# Substitutions in a minibinder against MsrA

The surface this binder covered on peptide methionine sulfoxide reductase MsrA was a patch of helices bordered by loops, mixing hydrophobic and charged side chains. The 76-residue binder met it mainly through three helices.

Target: MIIGGIIFTDVTMELFEKLRNEGYEVTTFAAGSFWIAEAIFRRVQGVVATAVGYMGGELEYPTYEEVSVGDTGHVEVVQIVYDPKVVPYGKLLELFWELHNPTAPDEKGEKVPGQYGSVIFYHNEDQKSLAILSKKEIESSGKFRKDIITEIRPATRFFRAKEYHQQYFEKTASGGHIIK

Starting binder: QDDERYKWLFRFVLIFFGLEVSLKRKDDDTEVYVYDKKTNKHYKITRKNPDPELAVHYAIYKVKLNSPKIRELLEQ

Folding the sequences together gives this model.
Amino acid sequence: MIIGGIIFTDVTMELFEKLRNEGYEVTTFAAGSFWIAEAIFRRVQGVVATAVGYMGGELEYPTYEEVSVGDTGHVEVVQIVYDPKVVPYGKLLELFWELHNPTAPDEKGEKVPGQYGSVIFYHNEDQKSLAILSKKEIESSGKFRKDIITEIRPATRFFRAKEYHQQYFEKTASGGHIIK
Amino acid sequence: QDDERYKWLFRFVLIFFGLEVSLKRKDDDTEVYVYDKKTNKHYKITRKNPDPELAVHYAIYKVKLNSPKIRELLEQ
């Protein structure tokens, strides 16, 4: 993937660090399916790169299959590089809340794949403060009838999913039909 | 044909997206039926011969793209 003349490789963290040095910011969301989340965030003007992967667990280099079992602590995430002069973090948060139901508990525990979660992984103190404020605003808005269970956690090591998962719908989008 | 595998997928979709989903396979096609309880809207998304998990995730993606609030946020 090439964005702004930069070639994206399997060494995602090195690339994201270079982009941060150029005035871009990075954030990471778990909002259910990372295929869906990536496909939607890539449509936002000011989002210049995305990658999907796993975060939050201790197992290193997890596979999709291992995470889908649900016992690794990892959730599916989209990692987003954005230009804050074009799209503020607050707008990414608004989209995060619209993408999924943040009141969804894991009702089956160990047997239910824990790959789906509602987590805001912040990369700096400004993101943390804005995420906390945003969650309070959603809680007080009455938009959701149940308690918001979204976790706000510091970002940890991002494990990039295999290339097969990256931009998944863009690579496979030729066959879908919609009924109005 | 293993409804137990898809039962958990449908459960997650209901929990994480508020959408009721079912599948129907016809020849080469997978038809995904989606019911959005909040808007009382029904959707049918058809894909040629895909993995059922892909078909469901893609259907949710298309439903989300048709959300007025998401379209507003994307249009700026």

All structures and outcomes were computed by comparing predicted interfaces, and none was measured. Each step was judged against the parent, the best design up to that point.

## Step 1: F17->L

F17->L was predicted to fall behind the parent. In helix 1, the phenyl ring had rested against target I36, L99 and H100, whereas leucine only grazed target N101. The smaller side chain apparently left that site unfilled.

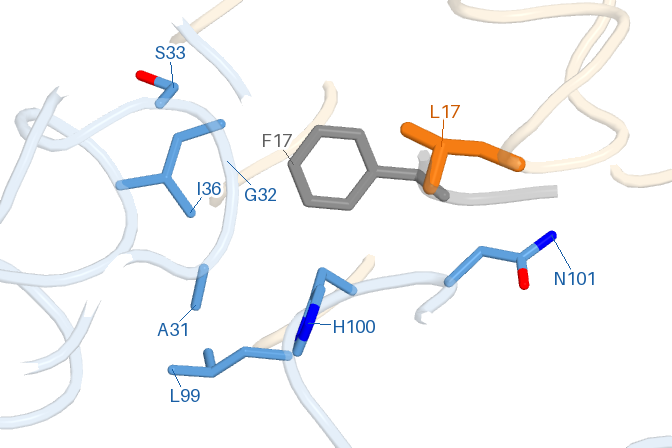
F17->L near target I36, L99, H100 and N101, with the old side chain gray, the new one orange and target residues blue. Each close-up shows one of several predicted models, with close polar atoms joined by dashes; the text counts only contacts that most of the models share.

## Step 2: I70->A

I70->A was expected to lower affinity sharply. The isoleucine in helix 3 had lain against target L95 and E98, and the variant could not be placed reliably. A methyl group was probably too little to fill that space.

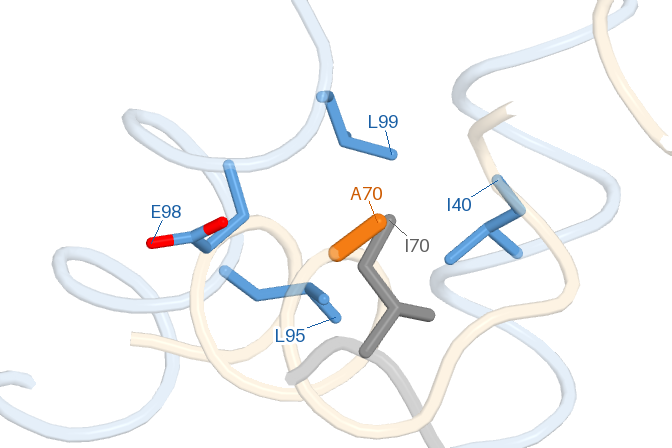
I70->A, laid onto the parent's pose, near target L95 and E98.

## Step 3: K64->N

With K64->N, the modelled interaction was strongly disfavoured, and no dependable pose emerged. From helix 2, lysine had run along target I40 and L99 and hydrogen-bonded to the backbone of target E98. Asparagine presumably lacked the reach for both jobs.

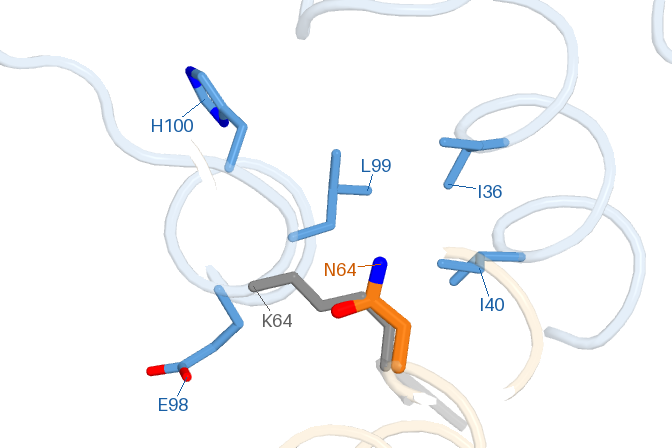
K64->N near target I40, E98 and L99.

## Step 4: L65->F

Carrying L65->F, the design was predicted to be a much weaker binder. The leucine in helix 2 had leaned on target R43. A rigid ring may have fitted poorly there, although the variant's placement was too uncertain to tell.

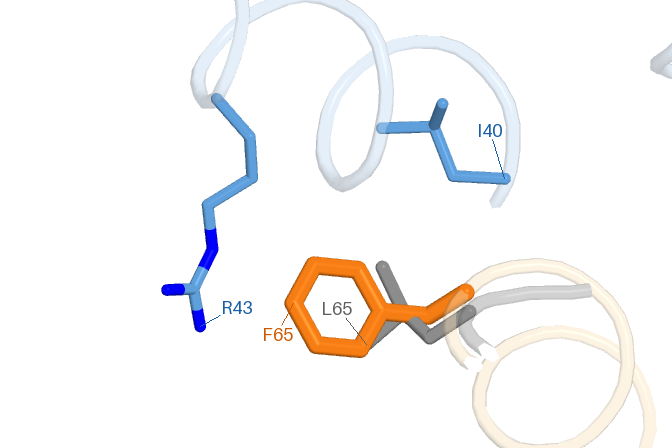
L65->F near target I40 and R43.

## Step 5: L73->D

The L73->D variant bound far less tightly in the prediction and had no convincing pose. Leucine in helix 3 had touched target E94 and L95, with a backbone hydrogen bond to target K91. Aspartate removed hydrophobic surface and probably put negative charge near that glutamate.

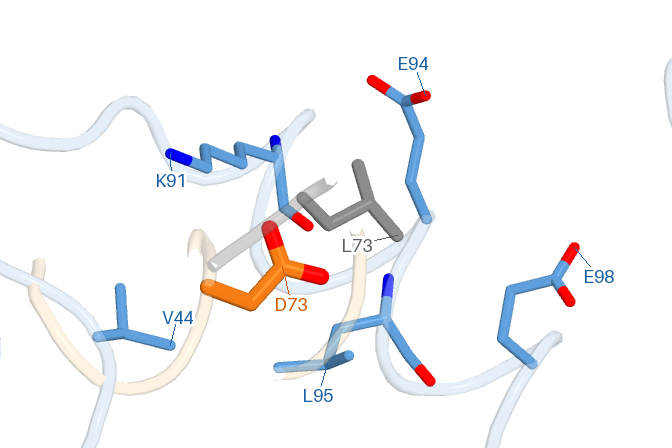
L73->D, laid onto the parent's pose, near target K91, E94 and L95.

## Step 6: L65->Y

L65->Y came out behind the parent in the model. Tyrosine kept the contact with target R43, hydrogen-bonded to it and reached target I40, but binder H57 lost touch with target I36. The added contacts may have disturbed the seating of helix 2.

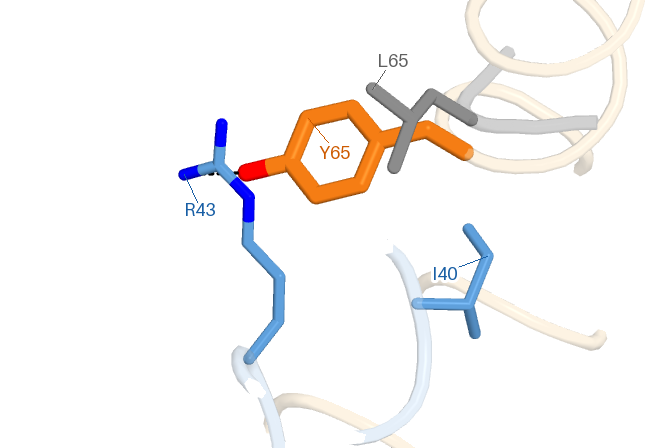
L65->Y near target I40 and R43.

## Step 7: I60->W and Y61->W

Together, I60->W and Y61->W were expected to reduce affinity greatly, leaving the pose unresolved. Both original helix 2 residues had touched target I36, and the tyrosine also met target A39, I40 and F169 and hydrogen-bonded to target R43. Crowding was plausible, but neither tryptophan could be blamed individually.

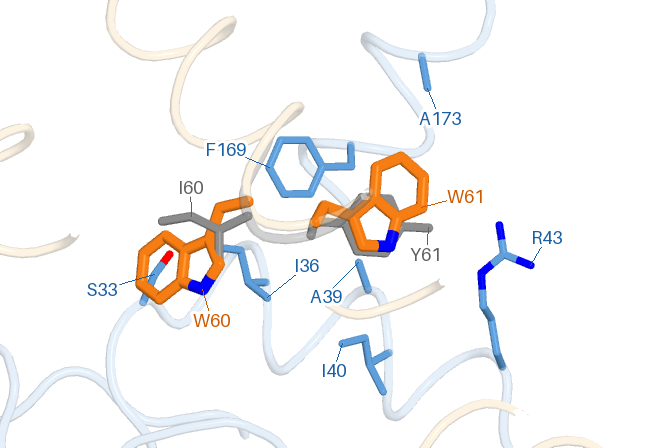
I60->W and Y61->W near target I36, A39, I40, R43 and F169.

## Step 8: I15->R and Q76->Y

Under I15->R and Q76->Y, the computed interaction was essentially unaffected, so the parent stayed. In helix 1, arginine kept its backbone hydrogen bond to target N101, added bonds to the backbone of target N101 and T103, and touched target P105. The terminal tyrosine retained target K91 and reached target P88, while binder L73 lost its bond to that lysine.

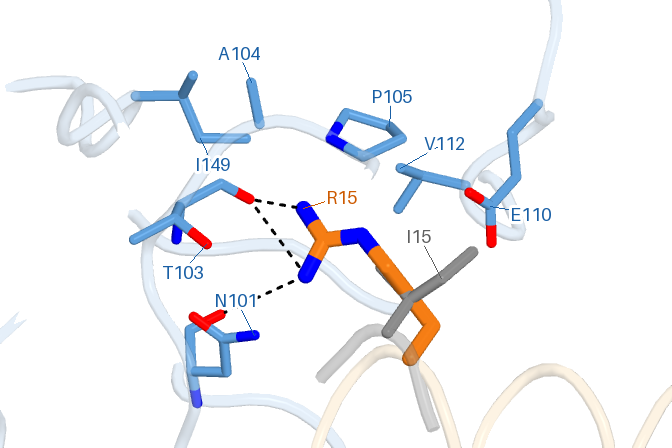
I15->R near target N101, T103 and P105.

## Step 9: F17->Y

Carrying F17->Y, the design was predicted to be a stronger binder, and it became the parent. The ring still met target I36, L99 and H100, and its hydroxyl probably helped by hydrogen-bonding to the backbone of target S33. Meanwhile, binder H57 gave up its bond to that serine, and binder K69 gained a salt bridge with target E94.

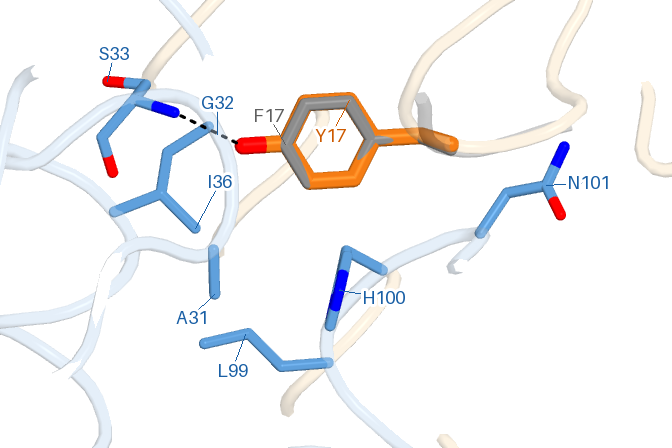
F17->Y near target S33, I36, L99 and H100.

## Step 10: R47->K and L65->E

The variant with R47->K and L65->E was modelled as binding less tightly. In strand 3, arginine had hydrogen-bonded to target T172, which lysine only brushed. Glutamate formed a salt bridge with target R43, but binder Y61 lost its bond to that arginine, and H57 again left target I36. Either substitution could have been responsible.

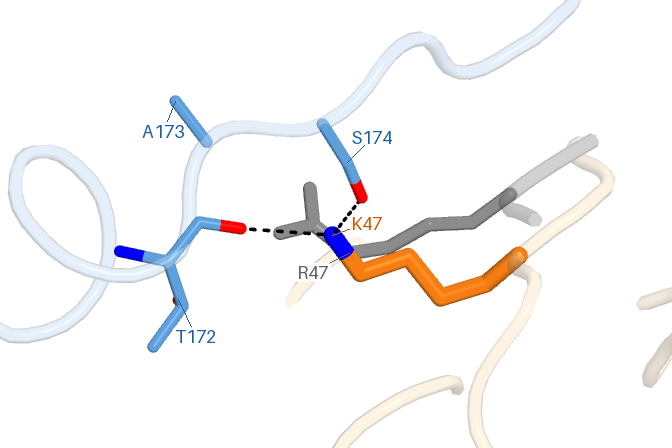
R47->K near target T172, A173 and S174.

## Step 11: H57->D

H57->D was predicted to trail the parent. The histidine in helix 2 had contacted target W35, I36 and F169; aspartate kept only the tryptophan, and binder Y17 also lost target I36. A short carboxylate seemed poorly suited to these hydrophobic neighbours.

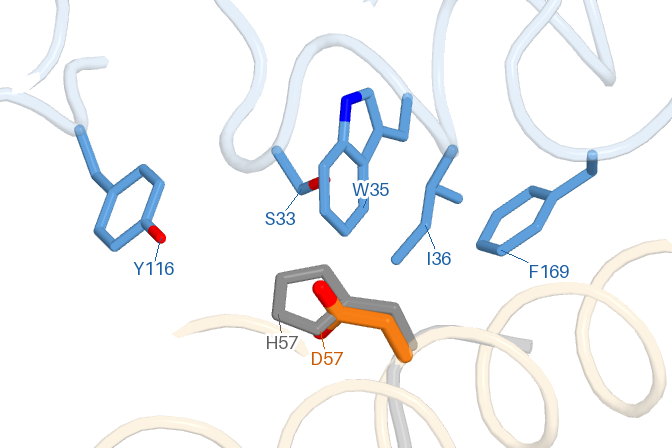
H57->D near target W35, I36 and F169.

## Step 12: F12->I and H57->I

F12->I with H57->I was expected to cut affinity severely, and gave no trustworthy pose. The phenylalanine in helix 1 had rested on target S33 and Y116, and the histidine on target W35, I36 and F169. Branched side chains may have replaced flat rings poorly, though their effects were not separated.

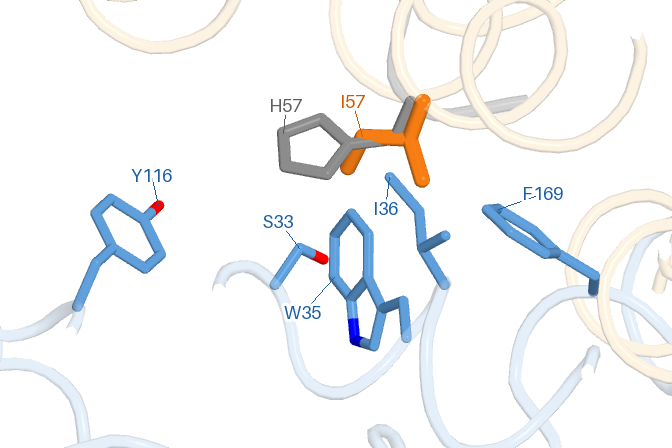
H57->I, laid onto the parent's pose, near target W35, I36 and F169.

## Step 13: H57->N

With H57->N, the predicted interaction was disfavoured. Asparagine held target W35 and I36 and hydrogen-bonded to target S33, but missed target F169. Since a neutral replacement also fell short, the ring's shape probably mattered, beyond any cost of aspartate's charge.

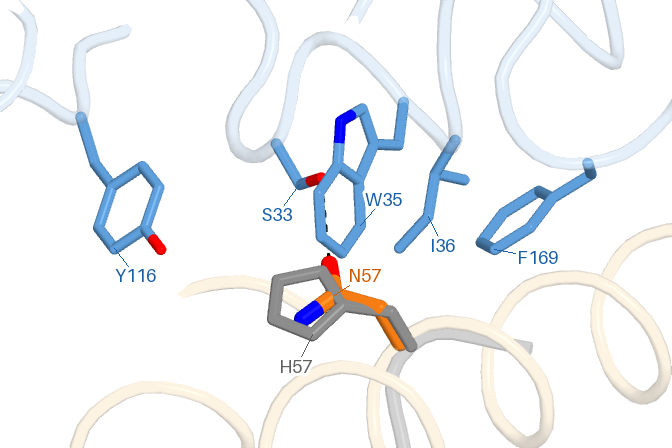
H57->N near target S33, W35, I36 and F169.

## Step 14: L65->Q

Carrying L65->Q, the design was computed to be a weaker binder. Glutamine only skimmed target I40 and R43, while binder R47 lost its bonds to target T172 and H57 lost target I36. Leucine's compact, nonpolar shape apparently seated helix 2 better than either aromatic or polar replacements.

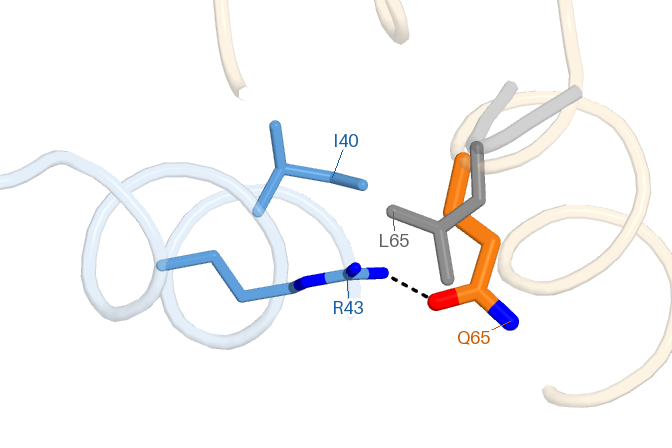
L65->Q near target I40 and R43.

## Step 15: F16->V and I70->V

The variant with F16->V and I70->V was predicted to bind more tightly and became the parent. In helix 1, V16 kept the backbone hydrogen bond with target N101 and the contact with target Y116, but shed target G32, H100, V112 and G117. V70 still met target L95 and E98.

Binder R11 gained a salt bridge with target E107, while R47 lost its bonds to target T172 and K64 one to the backbone of target L99. These contacts did not clearly explain the gain, and neither valine was tested alone.

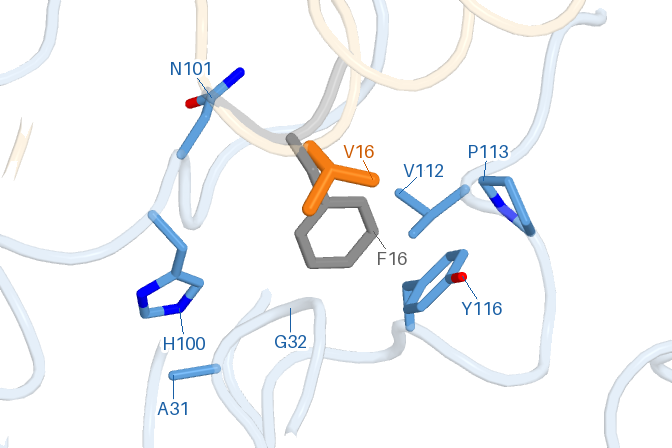
F16->V near target G32, H100, N101, V112 and Y116.

## Step 16: V16->L and I45->V

V16->L with I45->V ranked behind the parent in the prediction. Leucine added a contact with target V112. In strand 3, however, V45 lost isoleucine's backbone hydrogen bond with target H177 and its contact with target I178, and binder R11 lost its bridge to target E107. The loosened strand was a plausible cause, but was not isolated.

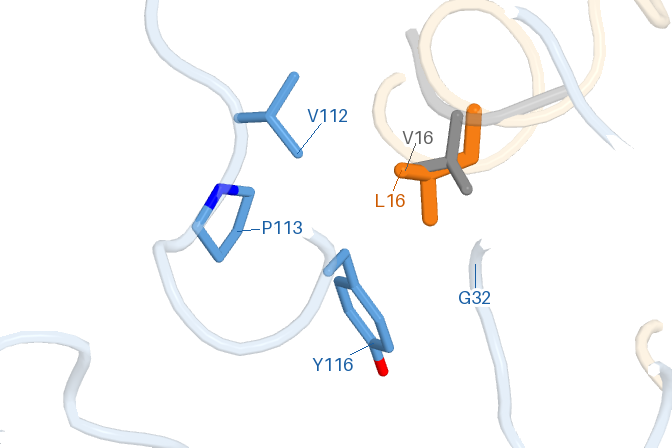
V16->L near target V112 and Y116.

## Step 17: L73->S

L73->S was expected to lower affinity steeply. Leucine had lain across target K91, E94 and L95; serine made no lasting contact, and the binder shifted, breaking Y61's bond to target R43. Serine is uncharged, so lost hydrophobic bulk best explained both this result and the aspartate's.

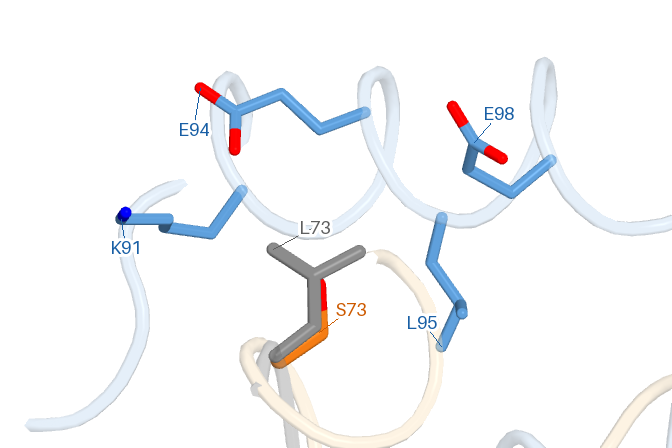
L73->S near target K91, E94 and L95.

## Step 18: I15->F

Under I15->F, the modelled interaction was disfavoured. Phenylalanine kept the backbone bond to target N101 and contacts with target P105 and E110, but lost target V112. Arginine had been tolerated here alongside Q76->Y, so the ring's rigidity was a likelier problem than size alone.

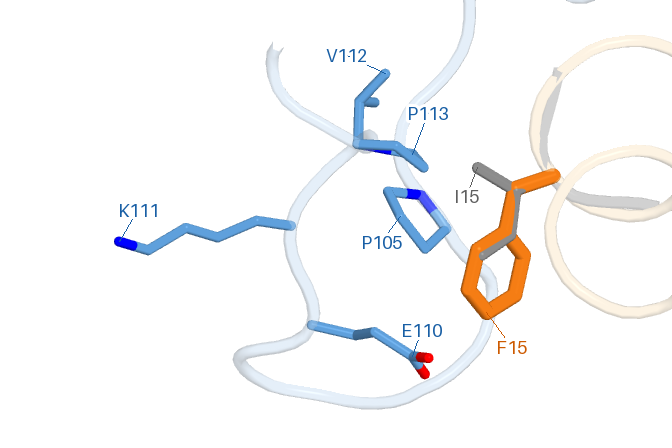
I15->F near target P105, E110 and V112.

## What this target wants from a binder

The best design came from step 15 and carried F16->V, F17->Y and I70->V. Its interface was predicted with confidence and ranked far above the start's.

Final binder: QDDERYKWLFRFVLIVYGLEVSLKRKDDDTEVYVYDKKTNKHYKITRKNPDPELAVHYAIYKVKLNSPKVRELLEQ

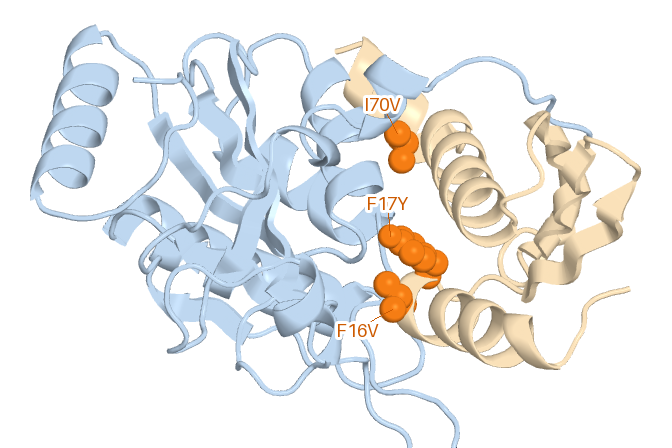
The final complex, with the target pale blue, the binder pale orange and side chains that differ from the start as orange spheres.

In helix 1, the predictions favoured tyrosine at 17, covering target I36, L99 and H100 while bonding to the backbone of target S33. Isoleucine at 15 and valine at 16 suited the neighbouring loop, with R11 pairing with target E107 and E110.

In helix 2, they favoured histidine at 57 against target W35 and I36, a long lysine at 64 and leucine at 65 beside target R43. I60 and Y61 also covered the patch around target I36, and I45 tied strand 3 to target H177 and I178, though these were changed only in pairs. Helix 3 was best served by branched hydrophobic residues over target L95: valine or isoleucine at 70 and leucine at 73.

The predictions argued against alanine at 70, short polar residues at 57, 64 or 73, leucine at 17, phenylalanine at 15, aromatic or polar residues at 65, and paired tryptophans at 60 and 61. A new hydrogen bond appeared most useful when the existing packing survived.